Target (Archease from an Ignavibacteria bacterium, possibly a single domain): MDNNTKYRFLEHTADIAVEVRGETLEELFNNSAQAWLEAVLGGDFVPYINDVKDVTLRELSSEELLVGFLSELNYLLFVHRWIPARVSGLTIEKDGDELLLIARLEGEEFSIERHSLKEEIKAVTFHNMNIVKQNNEFVTRIVFDI

Starting binder (an 80-residue minibinder): PEDRQREFLARQFKRLLDFVIELREHFGPGLFSGEEFDFLARNYFHNSEYLEEKFSVEELEEYIRKIVFFIFAALRALNQ

In silico complex, binder last:
Amino acid sequence: MDNNTKYRFLEHTADIAVEVRGETLEELFNNSAQAWLEAVLGGDFVPYINDVKDVTLRELSSEELLVGFLSELNYLLFVHRWIPARVSGLTIEKDGDELLLIARLEGEEFSIERHSLKEEIKAVTFHNMNIVKQNNEFVTRIVFDI
Amino acid sequence: PEDRQREFLARQFKRLLDFVIELREHFGPGLFSGEEFDFLARNYFHNSEYLEEKFSVEELEEYIRKIVFFIFAALRALNQ
């Protein structure tokens, strides 16, 4: 129920589905990262912030950029055992035909002693993803494969 | 749009497979010794130039799901 104006989880039989909103594209991406974090850890724990990592991504569409961004968070978790608590300084700008995303991830090393995974997200999918602007805000559905 | 998505997913799969190969080289073939792992490795090796032309978005997502499942399983085994 928390953050219902930013994102809300939807009924789904096999995977995790969430609807995400934002007044700007950057806000949509930030709220999507928060939804990803809640899916992974549940709502009761927020990681500490004692480390930072920068992300730079380039894609031709906002959908690929969003899947790429969330996939990078997921990759950091299972490949590098690192988990973001917060995203700061996220910007998305046109660069020729591409969209350039720059963001700072603030978080910590993942540890079983400190963190308990609620879900293991195997993939961020394009299923039903369509970023549209409605009533002065951006909206999309995201499906995480578990 | 589907062509871009396939190209994107092919890049992601190749990145993940490179990581799996690196893990296997460090910890030996027993870490990923399975028919399904061998199938994934052969398909990458045989199709590395044509993944986005040969497979649909859904098929590439399924391959990514499978390889990430193996990565999670391998990392748990290494932490026993």

The site on the target comprised a helical surface (including E64, V67, E72, Y75, F78 and V79), strand residues (E59, K122 to V124, D145) and loop residues (including R81, E120, T125 and F126). The binder engaged it through helices 1 and 4. All structures and binding outcomes were computed, and none was measured. Substitutions refer to binder positions, and each variant was compared with the parent sequence, the best design up to that point.

## Variant 1

Binder I64, in helix 4, grazed target K122 and A123. I64->E yielded a binder predicted to grip the target far less firmly than the parent sequence. The glutamate lay against target A123, and the cost may have come from placing a charge in a sheltered, nonpolar spot.

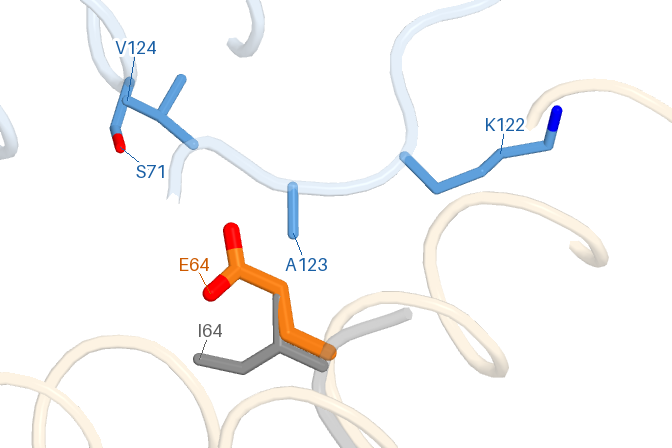
I64->E near target S71, K122, A123 and V124, with the old side chain gray, the new one orange and target residues blue. Here and below, any dashes link polar atoms that lie close in one sampled model; the description keeps to bonds found in a majority of the models.

## Variant 2

F72->A replaced a helix 4 ring that rested on target F78, E120 and K122. Predicted affinity was greatly lowered. Alanine only skimmed target F78, which also lost its contact with binder L16, and binder Q5 lost its backbone hydrogen bond to target E64. Removing the ring probably left a cavity.

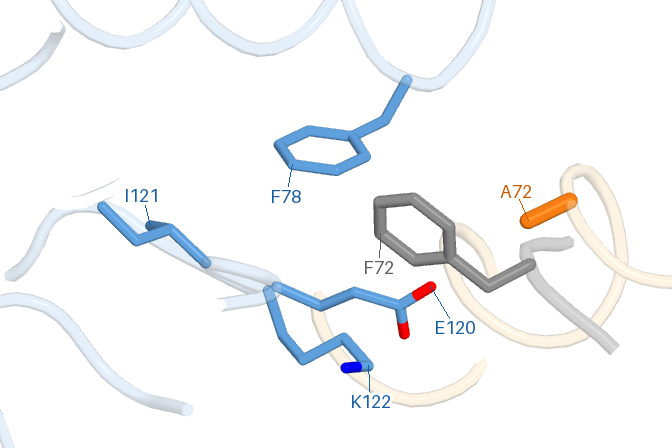
F72->A beside target F78, E120, I121 and K122.

## Variant 3

Binder R11, in helix 1, formed a salt bridge with target E59. The computed affinity for R11->K showed a decline from the parent sequence. Lysine hardly reached target E59, and the binder Q5 hydrogen bond disappeared. Charge alone seemed insufficient without arginine's reach.

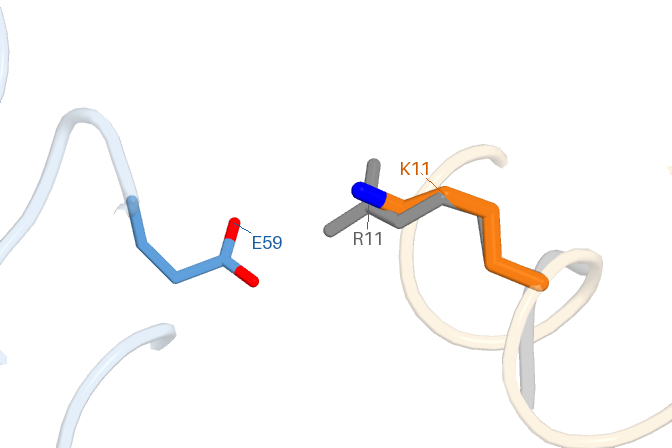
R11->K and target E59.

## Variant 4

Binder E61, in helix 4, lay against target T125 and hydrogen-bonded to the backbone of target F126. When E61->D was modeled, it appeared to impair binding severely. The variant could not be placed reliably on the target. Aspartate, one carbon shorter, may have fallen short of the loop.

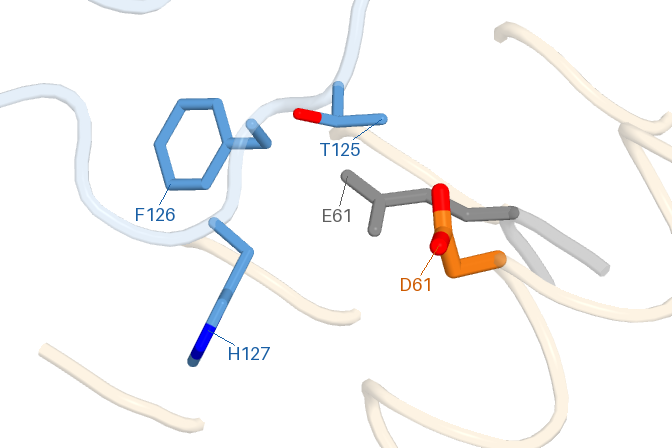
E61->D near target T125, F126 and H127.

## Variant 5

This variant combined F8->L, R11->Q, V57->K and F72->M. Binder F8 had contacted target E59, V67, G68 and F126; R11 had paired with target E59; V57 had touched target F126; and F72 had covered target F78, E120 and K122. The predicted hold on the target was weaker.

Binder L8 met target E64, V67 and F126, while K57 and M72 kept their predecessors' partners. Binder Q11 had no persistent contact, and R4 and Q5 lost theirs with target E64. Losing two salt bridges plausibly mattered, although no substitution was isolated.

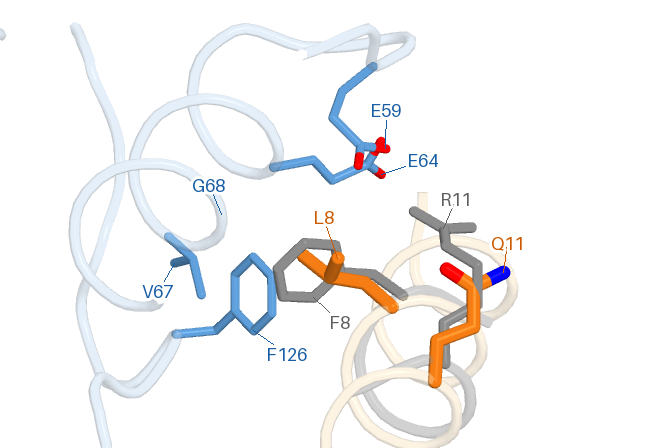
F8->L and R11->Q with target E59, E64, V67, G68 and F126.

## Variant 6

Binder R15, in helix 1, formed a salt bridge with target E72 and leaned on target Y75. R15->H gave a much looser predicted grip, and no dependable bound arrangement emerged. Histidine, shorter and mostly neutral, probably could not maintain the ion pair.

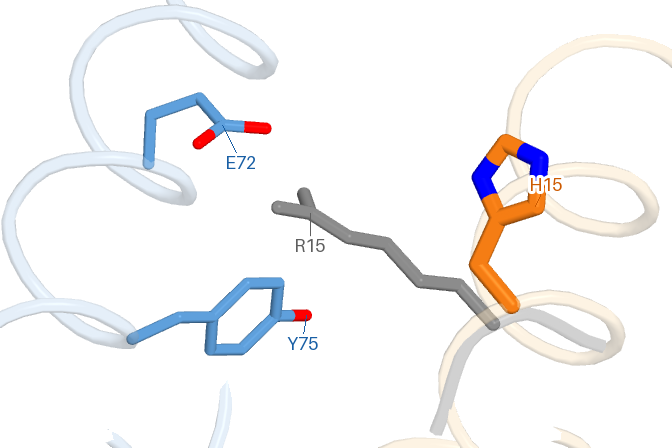
R15->H facing target E72 and Y75.

## Variant 7

F69->S replaced a helix 4 ring whose only partner was target K122. Predicted affinity was raised, and this variant became the parent sequence. Serine still touched target K122, so the contacts did not explain the gain.

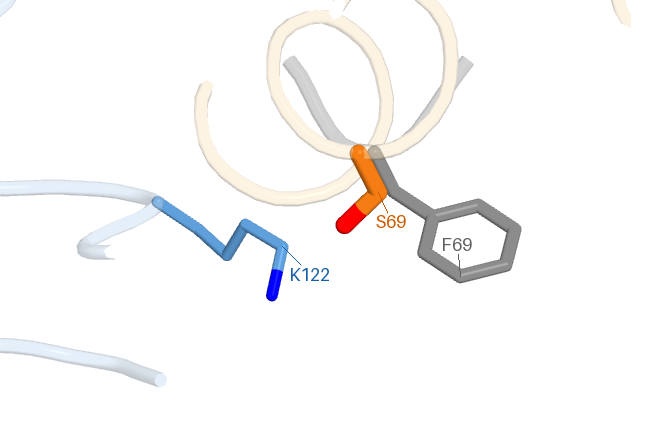
F69->S next to target K122.

## Variant 8

Binder Q5, in helix 1, made a backbone hydrogen bond with target E64 and rested on target F126. Q5->N registered a steep decline in computed affinity. Asparagine kept the contact with target F126 but not the hydrogen bond, suggesting that the shorter amide fitted less well.

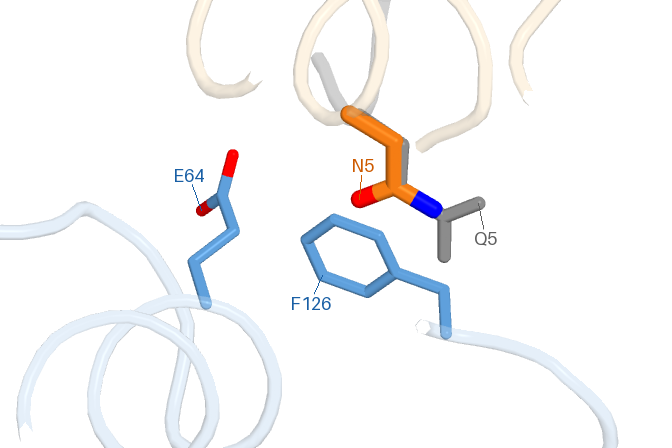
Q5->N with target E64 and F126.

## Variant 9

Binder F19, in helix 1, sat against target V79. In the model, F19->M left binding essentially unaffected, and it was not carried forward. Methionine preserved the contact, although binder L16 lost touch with target F78. A flexible nonpolar side chain apparently served as well as a ring.

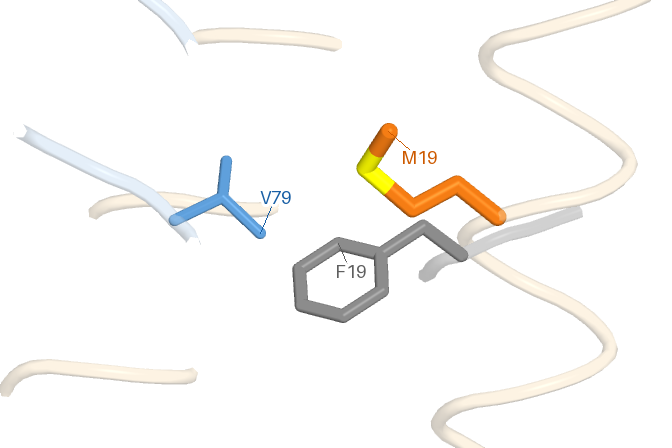
F19->M beside target V79.

## Variant 10

Binder V68, in helix 4, contacted target F78 and K122. In the V68->Q variant, the predicted hold was far weaker. Glutamine retained only target K122. Binder F72 gained target I121, but binder L16, I71 and L75 all lost target F78, suggesting that the longer, polar side chain disrupted the hydrophobic cluster around that ring.

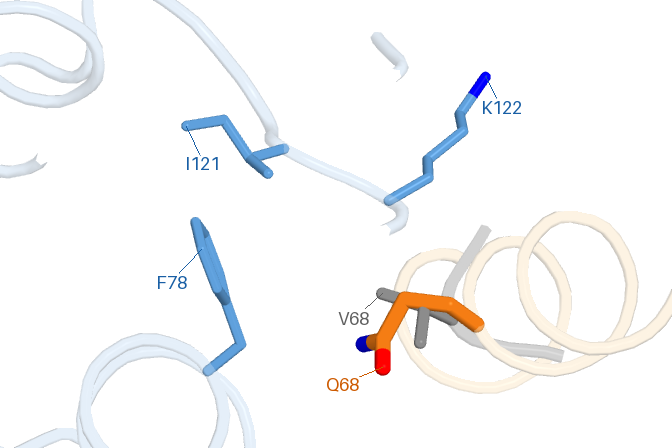
V68->Q among target F78, I121 and K122.

## Variant 11

Q5->E altered the glutamine that contacted target E64 and F126. It yielded a binder expected to grip far less firmly. Glutamate lacked the hydrogen bond and only brushed target F126, possibly because target E64 repelled it. Together with variant 8, this suggested that both length and neutrality mattered.

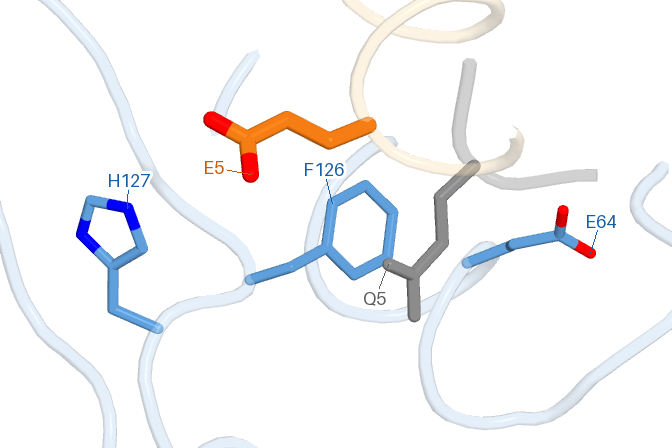
Q5->E near target E64, F126 and H127.

## Variant 12

R15->H, F19->S, I64->Y and F72->Y were made together. The original residues had contacted, respectively, target E72 and Y75; V79; K122 and A123 (lightly); and F78, E120 and K122. Predicted affinity was sharply lowered, and the complex could not be modeled with confidence. R15->H had been damaging alone, so the other substitutions could not be judged.

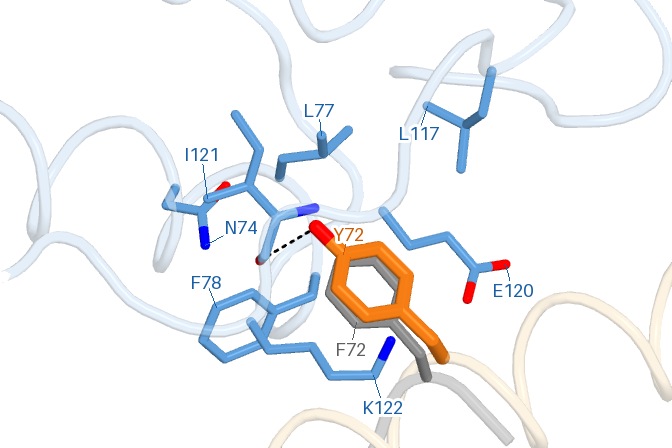
F72->Y amid target residues including F78, L117, E120 and K122.

## Variant 13

Binder L75, in helix 4, lay against target F78. For L75->N, computed affinity showed an improvement, and the substitution joined F69->S in the parent sequence. Asparagine hydrogen-bonded to target R81 and the backbone of target F78, while binder F72 gained a contact with target L117. A small amide probably suited the polar rim of the hydrophobic patch.

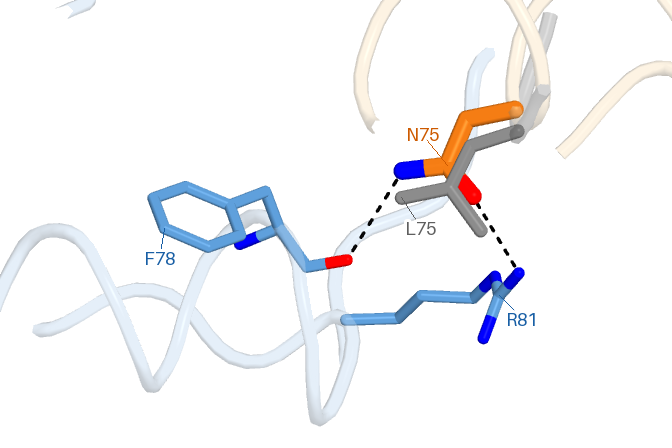
L75->N with target F78 and R81.

## Variant 14

Binder L9, in helix 1, rested on target F126. L9->D appeared in the model to impair binding greatly, and its placement on the target was uncertain. A short, charged side chain was probably a poor partner for the aromatic ring.

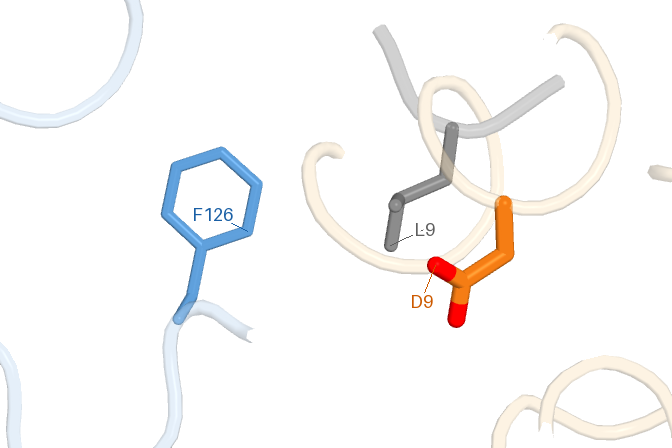
L9->D beside target F126.

## Variant 15

Q5->V, F8->A, R11->N and R15->N all fell in helix 1. Binder Q5 and F8 had shared target F126, also contacting target E64 and V67 respectively, while the arginines had paired with target E59 and E72. The predicted hold was far weaker, with no reliable bound structure. Removing a ring and both positive charges probably stripped this helix of much of its support.

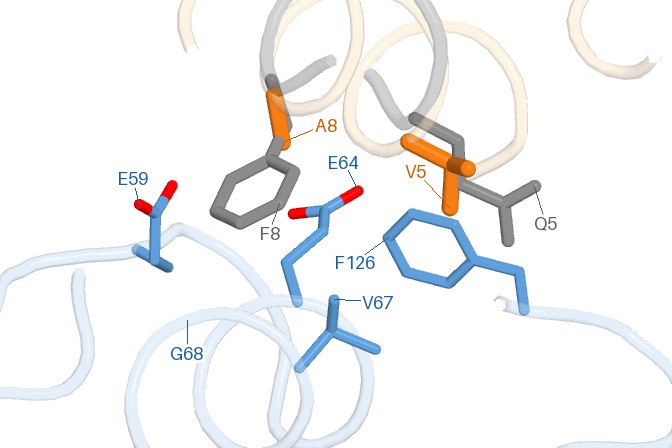
F8->A and Q5->V laid onto the earlier design's bound structure, with target E59, E64, V67, G68 and F126.

## Variant 16

This variant carried R4->A, E61->T, I71->L and Q80->Y. Binder R4 had touched target L60 and formed a salt bridge with target E64; E61 had engaged target T125 and F126; I71 had contacted target F78; and Q80 had grazed target I112. The resulting binder was predicted to grip less firmly.

Binder A4 and T61 made only glancing contacts, and binder E7 sat near the like-charged target E59. Binder L71 kept target F78, and Y80 hydrogen-bonded to that residue's backbone and touched target V79. The lost polar interactions may have outweighed these gains.

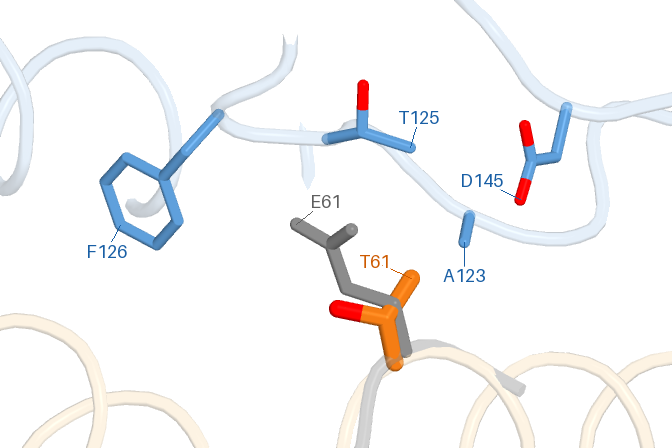
E61->T near target A123, T125, F126 and D145.

## Variant 17

L9->K, Q12->I, R15->Y and E61->D were combined. The replaced residues had contacted, respectively, target F126; S71 (lightly); E72 and Y75; and T125 and F126. Predicted affinity was greatly lowered, and no trustworthy complex resulted. E61->D had been harmful alone, and the other three effects could not be separated.

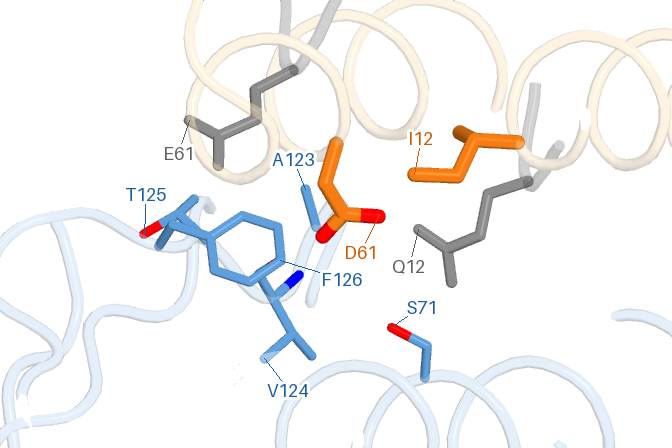
E61->D and Q12->I laid onto the earlier design's bound structure, with target S71 and A123 to F126.

## Variant 18

This variant combined F8->L, L9->Y, K54->N and N79->D. Binder F8 had contacted target E59, V67, G68 and F126, and L9 had rested on target F126. Binder K54, in helix 3, had no lasting contact, and N79, in helix 4, had grazed target I112. Computed affinity improved over the parent sequence, and all four substitutions were kept.

Binder L8 met target E64, V67 and F126. Binder Y9 retained target F126 and hydrogen-bonded to the backbone of target V124, while D79 formed a salt bridge with target R81 and lay against target I112. Binder N54 still made no steady contact. The new polar bonds may have offset the loss of binder E61's hydrogen bond and the approach of binder E7 and E61 to the like-charged target E59 and D145. No single substitution could be credited.

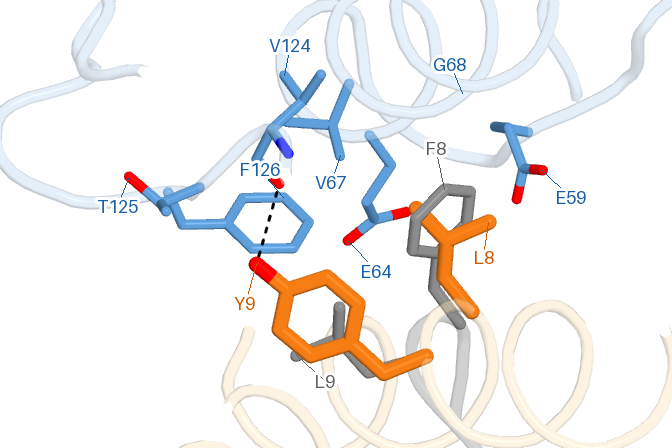
F8->L and L9->Y with target residues including E64, V67, V124 and F126.

## Final design

Variant 18 was the best overall, with a confidently modeled interface and far stronger predicted binding than the starting binder. It carried F8->L, L9->Y, K54->N, F69->S, L75->N and N79->D.

Final binder: PEDRQRELYARQFKRLLDFVIELREHFGPGLFSGEEFDFLARNYFHNSEYLEENFSVEELEEYIRKIVSFIFAANRALDQ

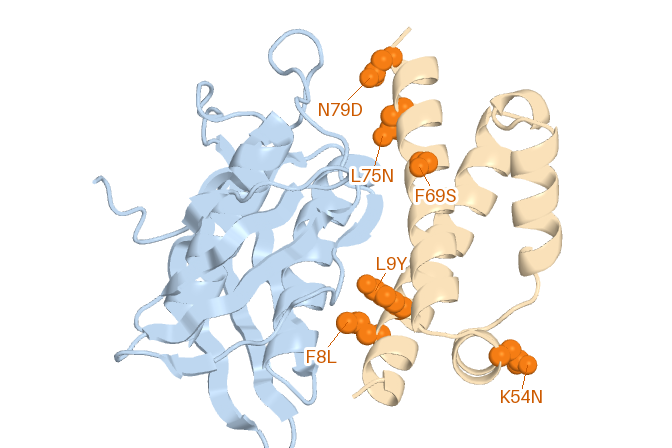
The final complex, with the target pale blue, the binder pale orange and side chains that differ from the start as orange spheres.

## What the predictions favored

The predictions favored nonpolar cover for two target rings. Target F78 was surrounded by binder L16, V68, I71 and F72, with a compact hydrophobic residue preferred at 68 and a large one at 72. Target F126 was covered by binder Q5 and by leucine or aromatic residues at 8 and 9. At binder position 19, phenylalanine and methionine served about equally.

Around these patches, the models favored complementary charges: binder R4, R11, R15, R65 and R76 opposite target E64, E59, E72, D145 and E120. Near target R81, they preferred asparagine to leucine at binder position 75 and accommodated aspartate at 79. Serine was preferred to phenylalanine at 69.

The changes to avoid, by prediction, were shortening binder Q5, R11, R15 or E61, reducing F72 to alanine, placing glutamine at 68, and introducing an acid at 5, 9 or 64.